# Designing an antibody Fv against a Symmachiella dihydrolipoamide acetyltransferase

This site asks a binder to do two chemical jobs at once: pair with the backbone of an exposed strand, and cover leucine, methionine and phenylalanine side chains while accommodating the charged groups around them. The target is dihydrolipoamide acetyltransferase from Symmachiella, possibly just one domain of it. All structures and effects described here come from computation, with no experiment behind them.

Target sequence: MAVAIVVPQLGLEGQPLQVSLWFVDVGQEVLAGDRLVEVMLPGMTFDISASCNGTLAAIDVREGASIAEGETLGKIHPA

Starting Fv: VH: EVKLVESGGGLVKPGGSLKLSCAASGFTVSSYIMSWVRQTADKRLEWVASIIPDGTRLYSGSVKGRFTISRDIARNILYLQMSSLRSEDTAMYYCARSEDLLSQIAYWGQGTLVTVSA VL: DVVVTQTPLSLPVSLGDQASISCRSSQSLLNSDGDNLLEWYLQKPGQSPKLLIYKASNRFSGVPDRFSGSGSGTDFTLKISRVEAEDLGVYYCFQARQNPHTFGGGTKLEIK

Backbone model:
Amino acid sequence: MAVAIVVPQLGLEGQPLQVSLWFVDVGQEVLAGDRLVEVMLPGMTFDISASCNGTLAAIDVREGASIAEGETLGKIHPA
Amino acid sequence: EVKLVESGGGLVKPGGSLKLSCAASGFTVSSYIMSWVRQTADKRLEWVASIIPDGTRLYSGSVKGRFTISRDIARNILYLQMSSLRSEDTAMYYCARSEDLLSQIAYWGQGTLVTVSA
Amino acid sequence: DVVVTQTPLSLPVSLGDQASISCRSSQSLLNSDGDNLLEWYLQKPGQSPKLLIYKASNRFSGVPDRFSGSGSGTDFTLKISRVEAEDLGVYYCFQARQNPHTFGGGTKLEIK
Repeated sequence: MAVAIVVPQLGLEGQPLQVSLWFVDVGQEVLAGDRLVEVMLPGMTFDISASCNGTLAAIDVREGASIAEGETLGKIHPA
Repeated sequence: EVKLVESGGGLVKPGGSLKLSCAASGFTVSSYIMSWVRQTADKRLEWVASIIPDGTRLYSGSVKGRFTISRDIARNILYLQMSSLRSEDTAMYYCARSEDLLSQIAYWGQGTLVTVSA
Repeated sequence: DVVVTQTPLSLPVSLGDQASISCRSSQSLLNSDGDNLLEWYLQKPGQSPKLLIYKASNRFSGVPDRFSGSGSGTDFTLKISRVEAEDLGVYYCFQARQNPHTFGGGTKLEIK
């Protein structure tokens, strides 16, 4: 069962968010807490981390793409 | 009683690294938004980095790619790993706990001084 | 980034005076819930900052009622009705409306 990688709700309504960088490739093993993807906005960035151990199964949204809070960016196949 | 105690500050040359620690007591660090806020010699305050309960880590653009916030939940410690240090990073670094969504910063430690000088 | 600008930079007072400190934001701090996301902090000499006021006008726990915050949108004021010696230090406003959240430059409250 795949687990979604979701942009957290941080109160960023109306601010432009973009995927900055994926730290992992599809097929790579990940541990809970590992950095998966950096999101950027004016004046700051944040990292979305793996919620569980597993393997990165999908990247649904590429680097440079505009995104929103609550959006799914990819998926993990849990271990 | 909520208590935050920072350590690990010191004198370092430009390009160097330091790791700051914040020992927390009276609460569990993983249950709150925890932050590093710094104060430069001119008394200006600047948010540096935060980690929220779900593990999301947030960084000021001024420290992007150079600083990493982390925590050791078992030991109840917040960290700030600093690398590629610059003279403008010279400041008193405070560990802080927010009560609501990156705001209402009600609890602050006493700070640890980082000086970046050739 | 949202810039918050404080005036004055220094405010000399006598004990017992009323003091008034202004904070002006480059953008409205009003959110969709009708809250003004402006906070006030006091840093006493030799201490770390302490939260006084949140959402423009709400006193944080333990803050004396001689402190009051007011304002909306872009213009905010902190008032101290009767200054006591323990009130001396640097006051900062802080906007929590738009990330990254930012502090004002500070206002030093000091004895004439």

Numbering runs sequentially along each chain. Binder residues are labelled VH or VL, and the rest belong to the target. At the start, VH CDR-H2 lies along Thr45 to Asp47, while VL CDR-L3 meets Leu12, Gln15, Gly43 and Met44.

## The strand edge and the Met44 patch

The first candidate, VH p.Arg57Phe, leaves the modelled interaction about the same and is not kept. Both residues hydrogen-bond to Asp47 backbone to backbone, and phenylalanine adds contact with Arg35 and the rest of Asp47. The main chain probably does the essential work here.

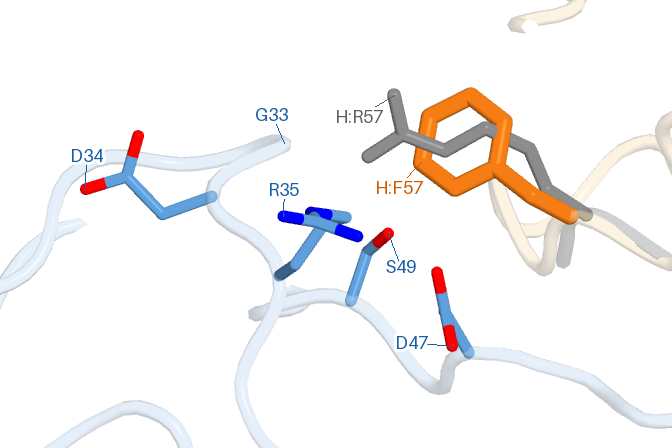
VH p.Arg57Phe near Arg35, Asp47 and Ser49, with the old side chain gray, the new one orange and target residues blue. Throughout, dashed lines are the polar contacts of just the one model drawn; the discussion ignores those that don't recur across predictions.

With VL p.Asn99Ile, the modelled interaction gets weaker. Isoleucine retains asparagine's contacts with Leu12 and Met44 and its backbone hydrogen bond to Gln15, and it also reaches Leu41. VL Ser32 and VL Arg97 even gain contacts with Glu13, so the contacts do not explain the loss.

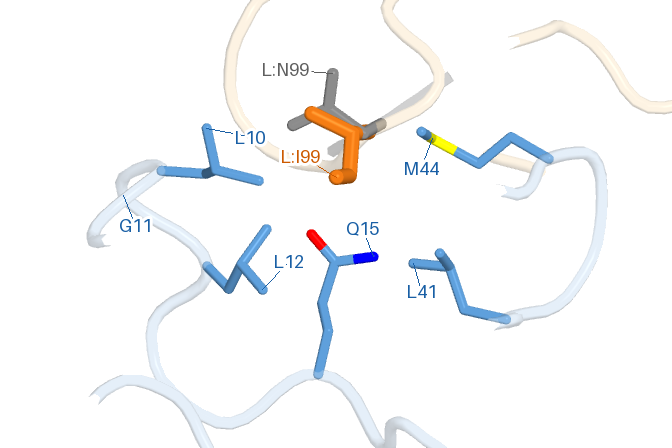
VL p.Asn99Ile among Leu12, Gln15, Leu41 and Met44.

Next door, VL p.Pro100Leu makes no appreciable difference to predicted binding, and proline stays. Proline rests against Gly43 and Met44, whereas leucine only grazes Pro42 and Gly43. VL Asn99 trades its hydrogen bond to Gln15 for one to the Pro42 backbone, so gains and losses may cancel.

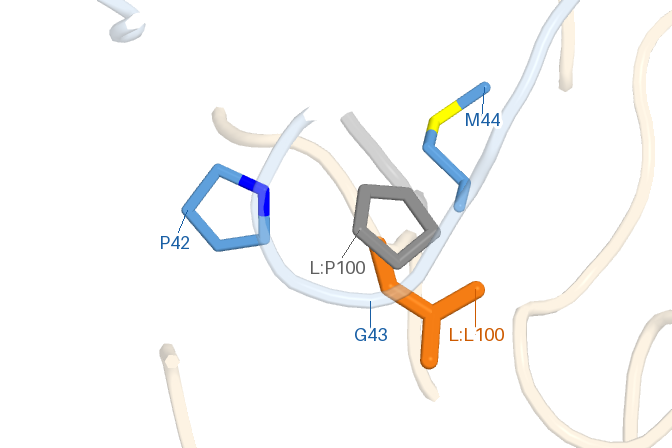
VL p.Pro100Leu beside Pro42, Gly43 and Met44.

Combining VH p.Leu58Ile with VH p.Leu101Met gives what is expected to be a weaker binder. VH residue 58 still touches Leu10, Met44 and Phe46, and VH residue 101 still touches Leu10. With the same partners, side-chain shape may be the issue, but neither mutation can be singled out.

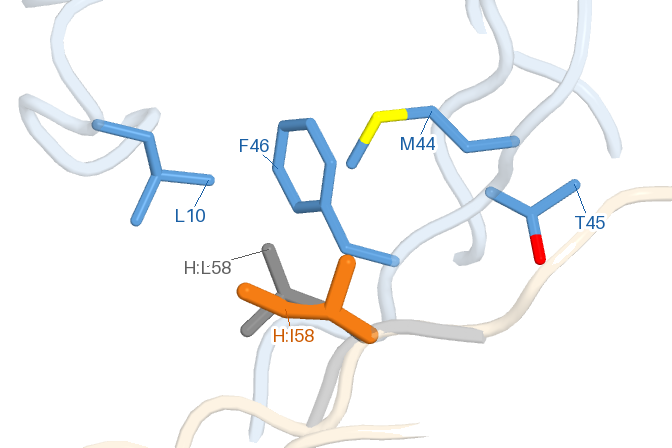
VH p.Leu58Ile against Leu10, Met44 and Phe46.

VH p.Tyr59Phe leaves the modelled interaction essentially unchanged and is set aside. The backbone hydrogen bond with Thr45 survives, and the tyrosine hydroxyl appears to contribute little.

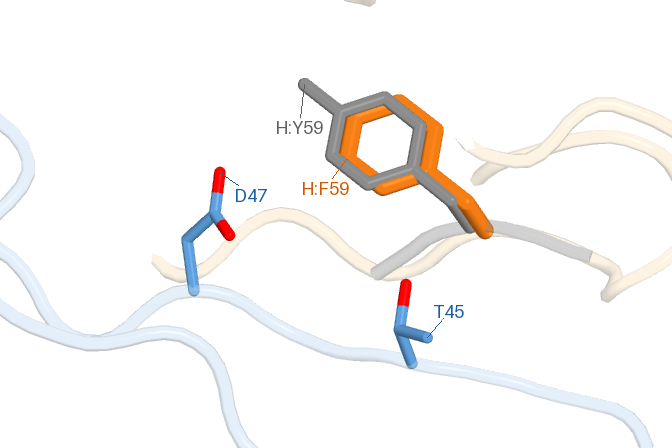
VH p.Tyr59Phe alongside Thr45 and Asp47.

VL p.Asn99Phe is expected to be a stronger binder and becomes the best design so far. Like asparagine, phenylalanine touches Leu12 and Met44 and bonds to Gln15 through its backbone, while VL Ser32 gains a hydrogen bond to Glu13. Since isoleucine did worse, hydrophobicity alone is insufficient. A flat ring plausibly fits this patch better than a side chain that branches close to the backbone.

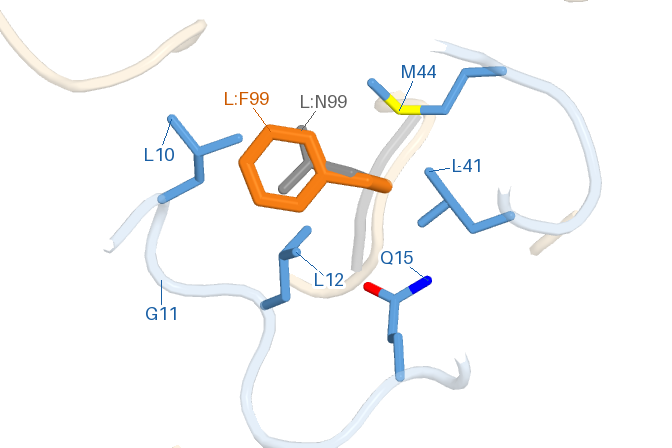
VL p.Asn99Phe with Leu10, Leu12, Gln15 and Met44.

## CDR-H2 and the rim around Glu13

On that background, VH p.Tyr59Asn plus VL p.Asn31Tyr weakens the modelled interaction. VH Asn59 adds a side-chain hydrogen bond to Thr45, and VL Tyr31 leans on Glu13, which asparagine hardly reached. However, VH Arg57 now sits close to Arg35. Repulsion between these positive charges may contribute, though the two mutations cannot be separated.

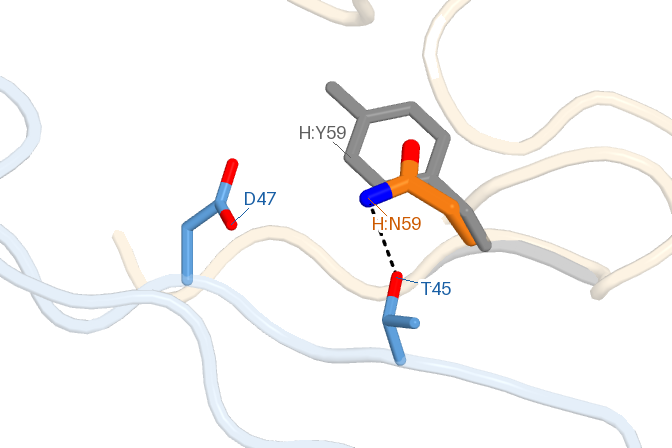
VH p.Tyr59Asn near Thr45 and Asp47.

Predicted binding holds roughly level with VL p.Arg97Asn, which is not adopted. Arginine's salt bridge with Glu13 disappears, and asparagine finds no lasting contact. The bridge may be worth little on balance, as is common where water competes for both charges.

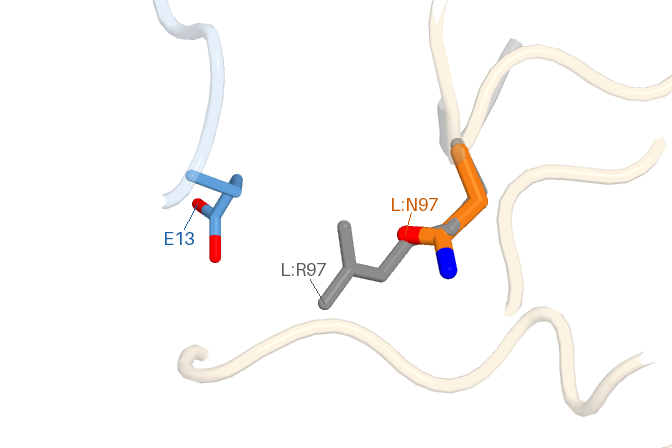
VL p.Arg97Asn and Glu13.

When VH p.Leu58Ile is paired with VH p.Tyr59Gln, the modelled interaction gets much weaker. Isoleucine adds Leu10 to the Met44 and Phe46 contacts that leucine makes in this background, and glutamine adds a hydrogen bond to Thr45. VH Arg57 again approaches Arg35. The extra contacts evidently fail to compensate, perhaps for that repulsion or for the lost ring.

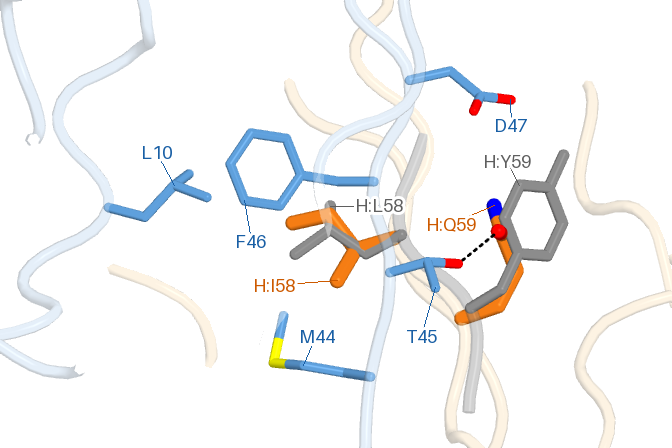
VH p.Leu58Ile and p.Tyr59Gln along Met44, Thr45 and Phe46, with Leu10.

VH p.Tyr59Trp by itself is expected to be a much weaker binder. The backbone bond with Thr45 persists, and the larger ring now presses against Asp47. It may crowd the strand pairing or shield the carboxylate from water. Either way, being aromatic is not enough here.

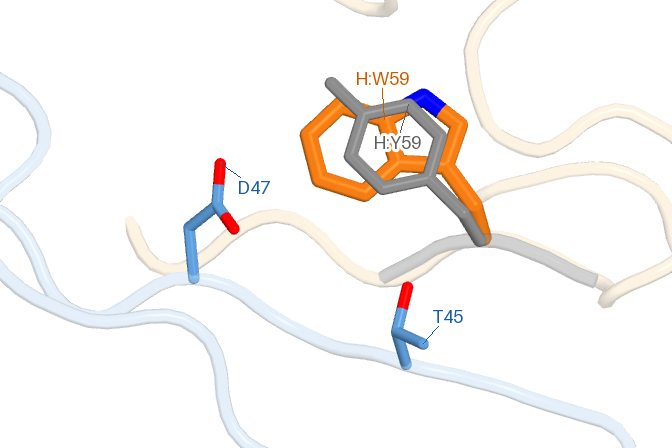
VH p.Tyr59Trp next to Thr45 and Asp47.

The candidate with VH p.Arg57His and VL p.Asn31Tyr also has a weaker modelled interaction. In the best design so far, VH Arg57 hydrogen-bonds to Ser49 and the Gly33 backbone, and histidine loses both while keeping the main-chain link to Asp47. That could explain the decline, but VL Tyr31, again against Glu13, has now appeared in two weaker candidates.

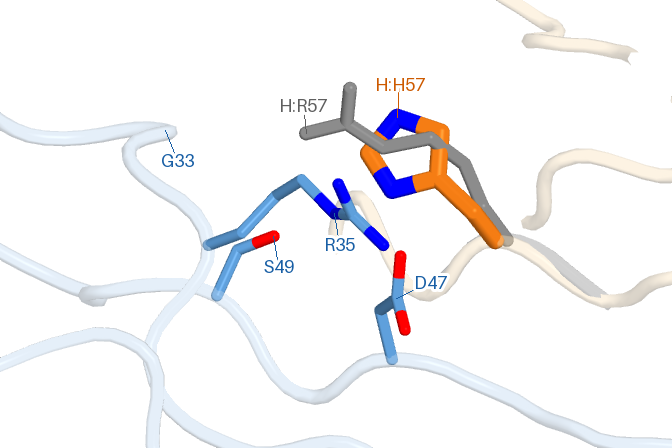
VH p.Arg57His with Gly33, Asp47 and Ser49.

VH p.Arg57Leu together with VH p.Tyr59Asp makes the modelled interaction far weaker. Leucine gives up arginine's side-chain hydrogen bonds for contact with Arg35, and aspartate puts a negative charge near Asp47. Both backbone links remain, so charge repulsion and lost polar contacts are reasonable suspects.

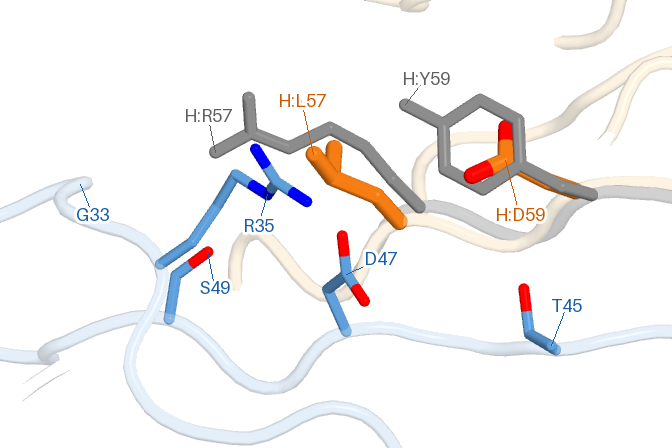
VH p.Arg57Leu and p.Tyr59Asp facing Gly33, Arg35, Thr45, Asp47 and Ser49.

## The Gln15 side

With VH p.Leu101Ile and VL p.Gln98Leu, the modelled interaction gets stronger, and both mutations carry forward in the best design so far. VH Ile101 only brushes Leu10, where leucine made firmer contact, and VL Leu98 lies against Gln15 as glutamine did. Leucine may suit the hydrocarbon stretch of Gln15, but the contacts do not reveal which mutation helps.

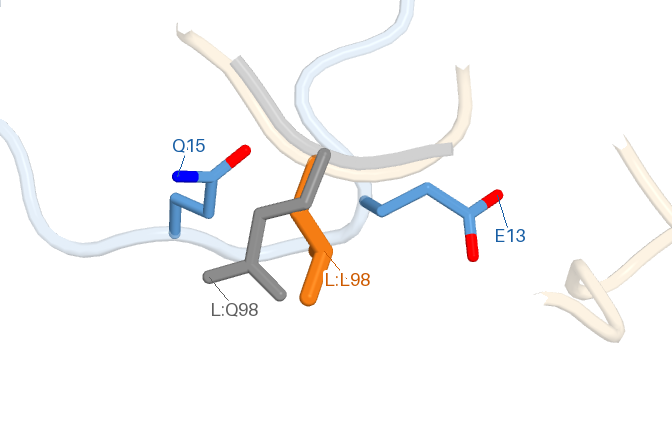
VL p.Gln98Leu near Glu13 and Gln15.

Adding VH p.Tyr59Leu and VL p.Leu98Arg yields a predicted weaker binder. The Thr45 backbone bond and the Gln15 contact both persist, leaving no clear explanation. Still, every candidate lacking a six-membered aromatic side chain like tyrosine or phenylalanine at VH 59 has fared worse.

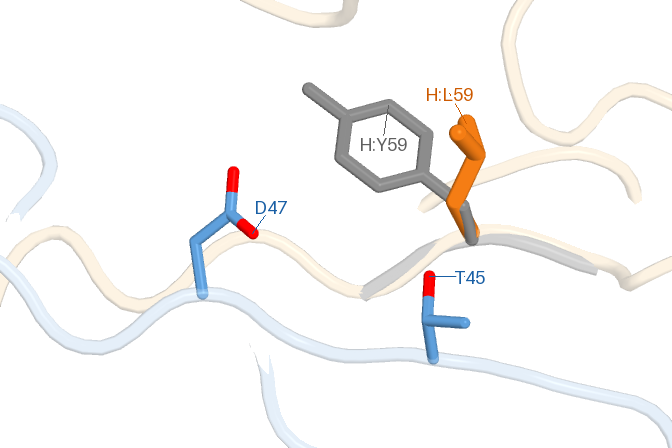
VH p.Tyr59Leu beside Thr45 and Asp47.

VL p.Arg97Gly with VL p.Leu98Arg leaves predicted binding about where it was, so neither is retained. Glycine drops the Glu13 salt bridge, while VL Arg98 takes over leucine's contact with Gln15. The bridge again looks dispensable. The result also points toward VH Leu59 as the previous candidate's problem, although compensation between these neighbours is possible.

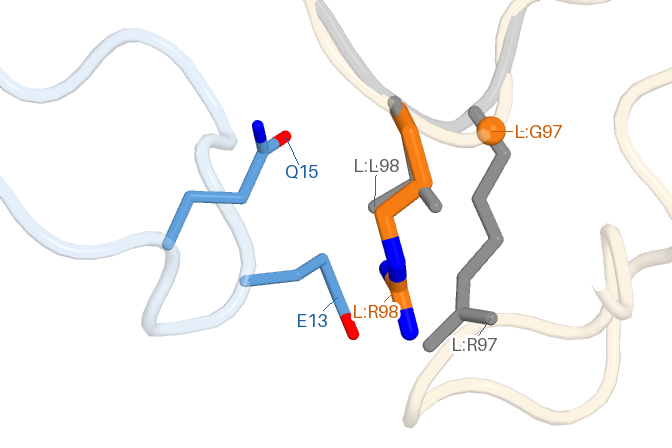
VL p.Arg97Gly and p.Leu98Arg with Glu13 and Gln15.

## Ser49 and Glu13

The combination of VH p.Ile33Gly and VH p.Gly55Val is expected to be a stronger binder and takes over as the best design so far. VH Gly55 scarcely meets Ser49, whereas valine sits against it and forms a backbone hydrogen bond to it, plausibly extending the grip along the strand. VH residue 33 has no persistent target contact before or after, but an indirect contribution cannot be excluded.

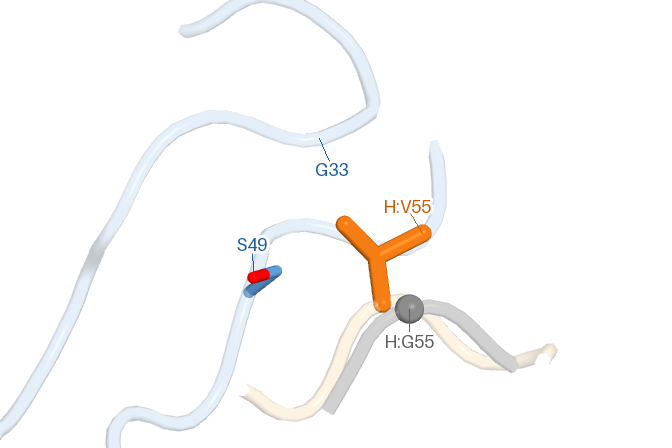
VH p.Gly55Val near Gly33 and Ser49.

After VL p.Arg97Tyr, the modelled interaction gets weaker, and arginine stays. Tyrosine replaces the salt bridge with simple contact against Glu13, and VL Ser32 loses its hydrogen bonds to that residue. Because smaller replacements were tolerated, the likelier cause is the ring disturbing the polar contacts around Glu13.

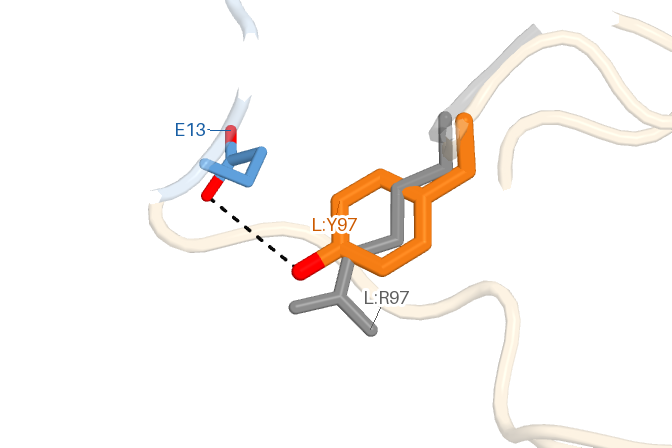
VL p.Arg97Tyr beside Glu13.

## What this target wants from a binder

The overall best design carries VH p.Ile33Gly, p.Gly55Val and p.Leu101Ile with VL p.Gln98Leu and p.Asn99Phe. It is expected to be a much stronger binder than the starting Fv, and its interface is predicted with confidence.

Final Fv: VH: EVKLVESGGGLVKPGGSLKLSCAASGFTVSSYGMSWVRQTADKRLEWVASIIPDVTRLYSGSVKGRFTISRDIARNILYLQMSSLRSEDTAMYYCARSEDILSQIAYWGQGTLVTVSA VL: DVVVTQTPLSLPVSLGDQASISCRSSQSLLNSDGDNLLEWYLQKPGQSPKLLIYKASNRFSGVPDRFSGSGSGTDFTLKISRVEAEDLGVYYCFQARLFPHTFGGGTKLEIK

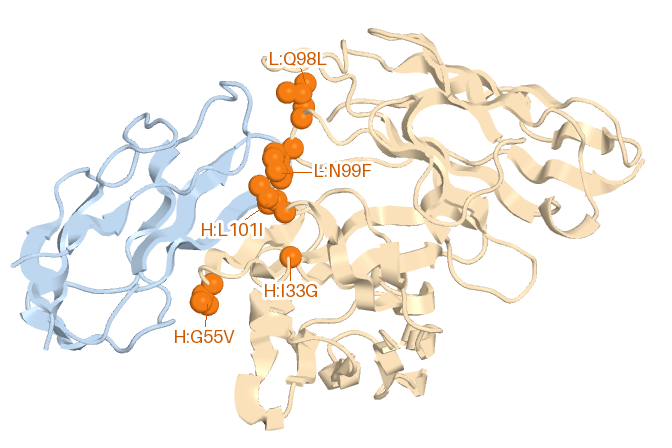
The whole final complex, with the target pale blue, the binder pale orange and side chains that differ from the start as orange spheres.

The predictions favor backbone hydrogen bonds along the target strand and its adjoining loop, from VH Val55, Arg57, Tyr59 and Gly61 to Ser49, Asp47, Thr45 and Gly43 respectively. VH 59 does best as tyrosine or phenylalanine. Arginine at VH 57 offers side-chain hydrogen bonds, although phenylalanine was tolerated in the starting design.

Over the nonpolar patch, they favor phenylalanine at VL 99, which finally covers Leu10, Leu12 and Met44. VH Trp47, VH Leu58 and VL Pro100 also surround Met44, while VH Thr56 and Leu58 meet Phe46. VL Leu98 suits Gln15, though its benefit, like that of VH Val55, is seen only alongside another mutation. Around Glu13, preserving the VL Ser32 hydrogen bonds appears more useful than the salt bridge.

The predictions argue against tryptophan at VH 59, isoleucine at VL 99 and tyrosine at VL 97. Less certainly, since the evidence comes from paired mutations, they disfavor nonaromatic residues at VH 59, isoleucine at VH 58, tyrosine at VL 31, and like charges near Arg35 or Asp47.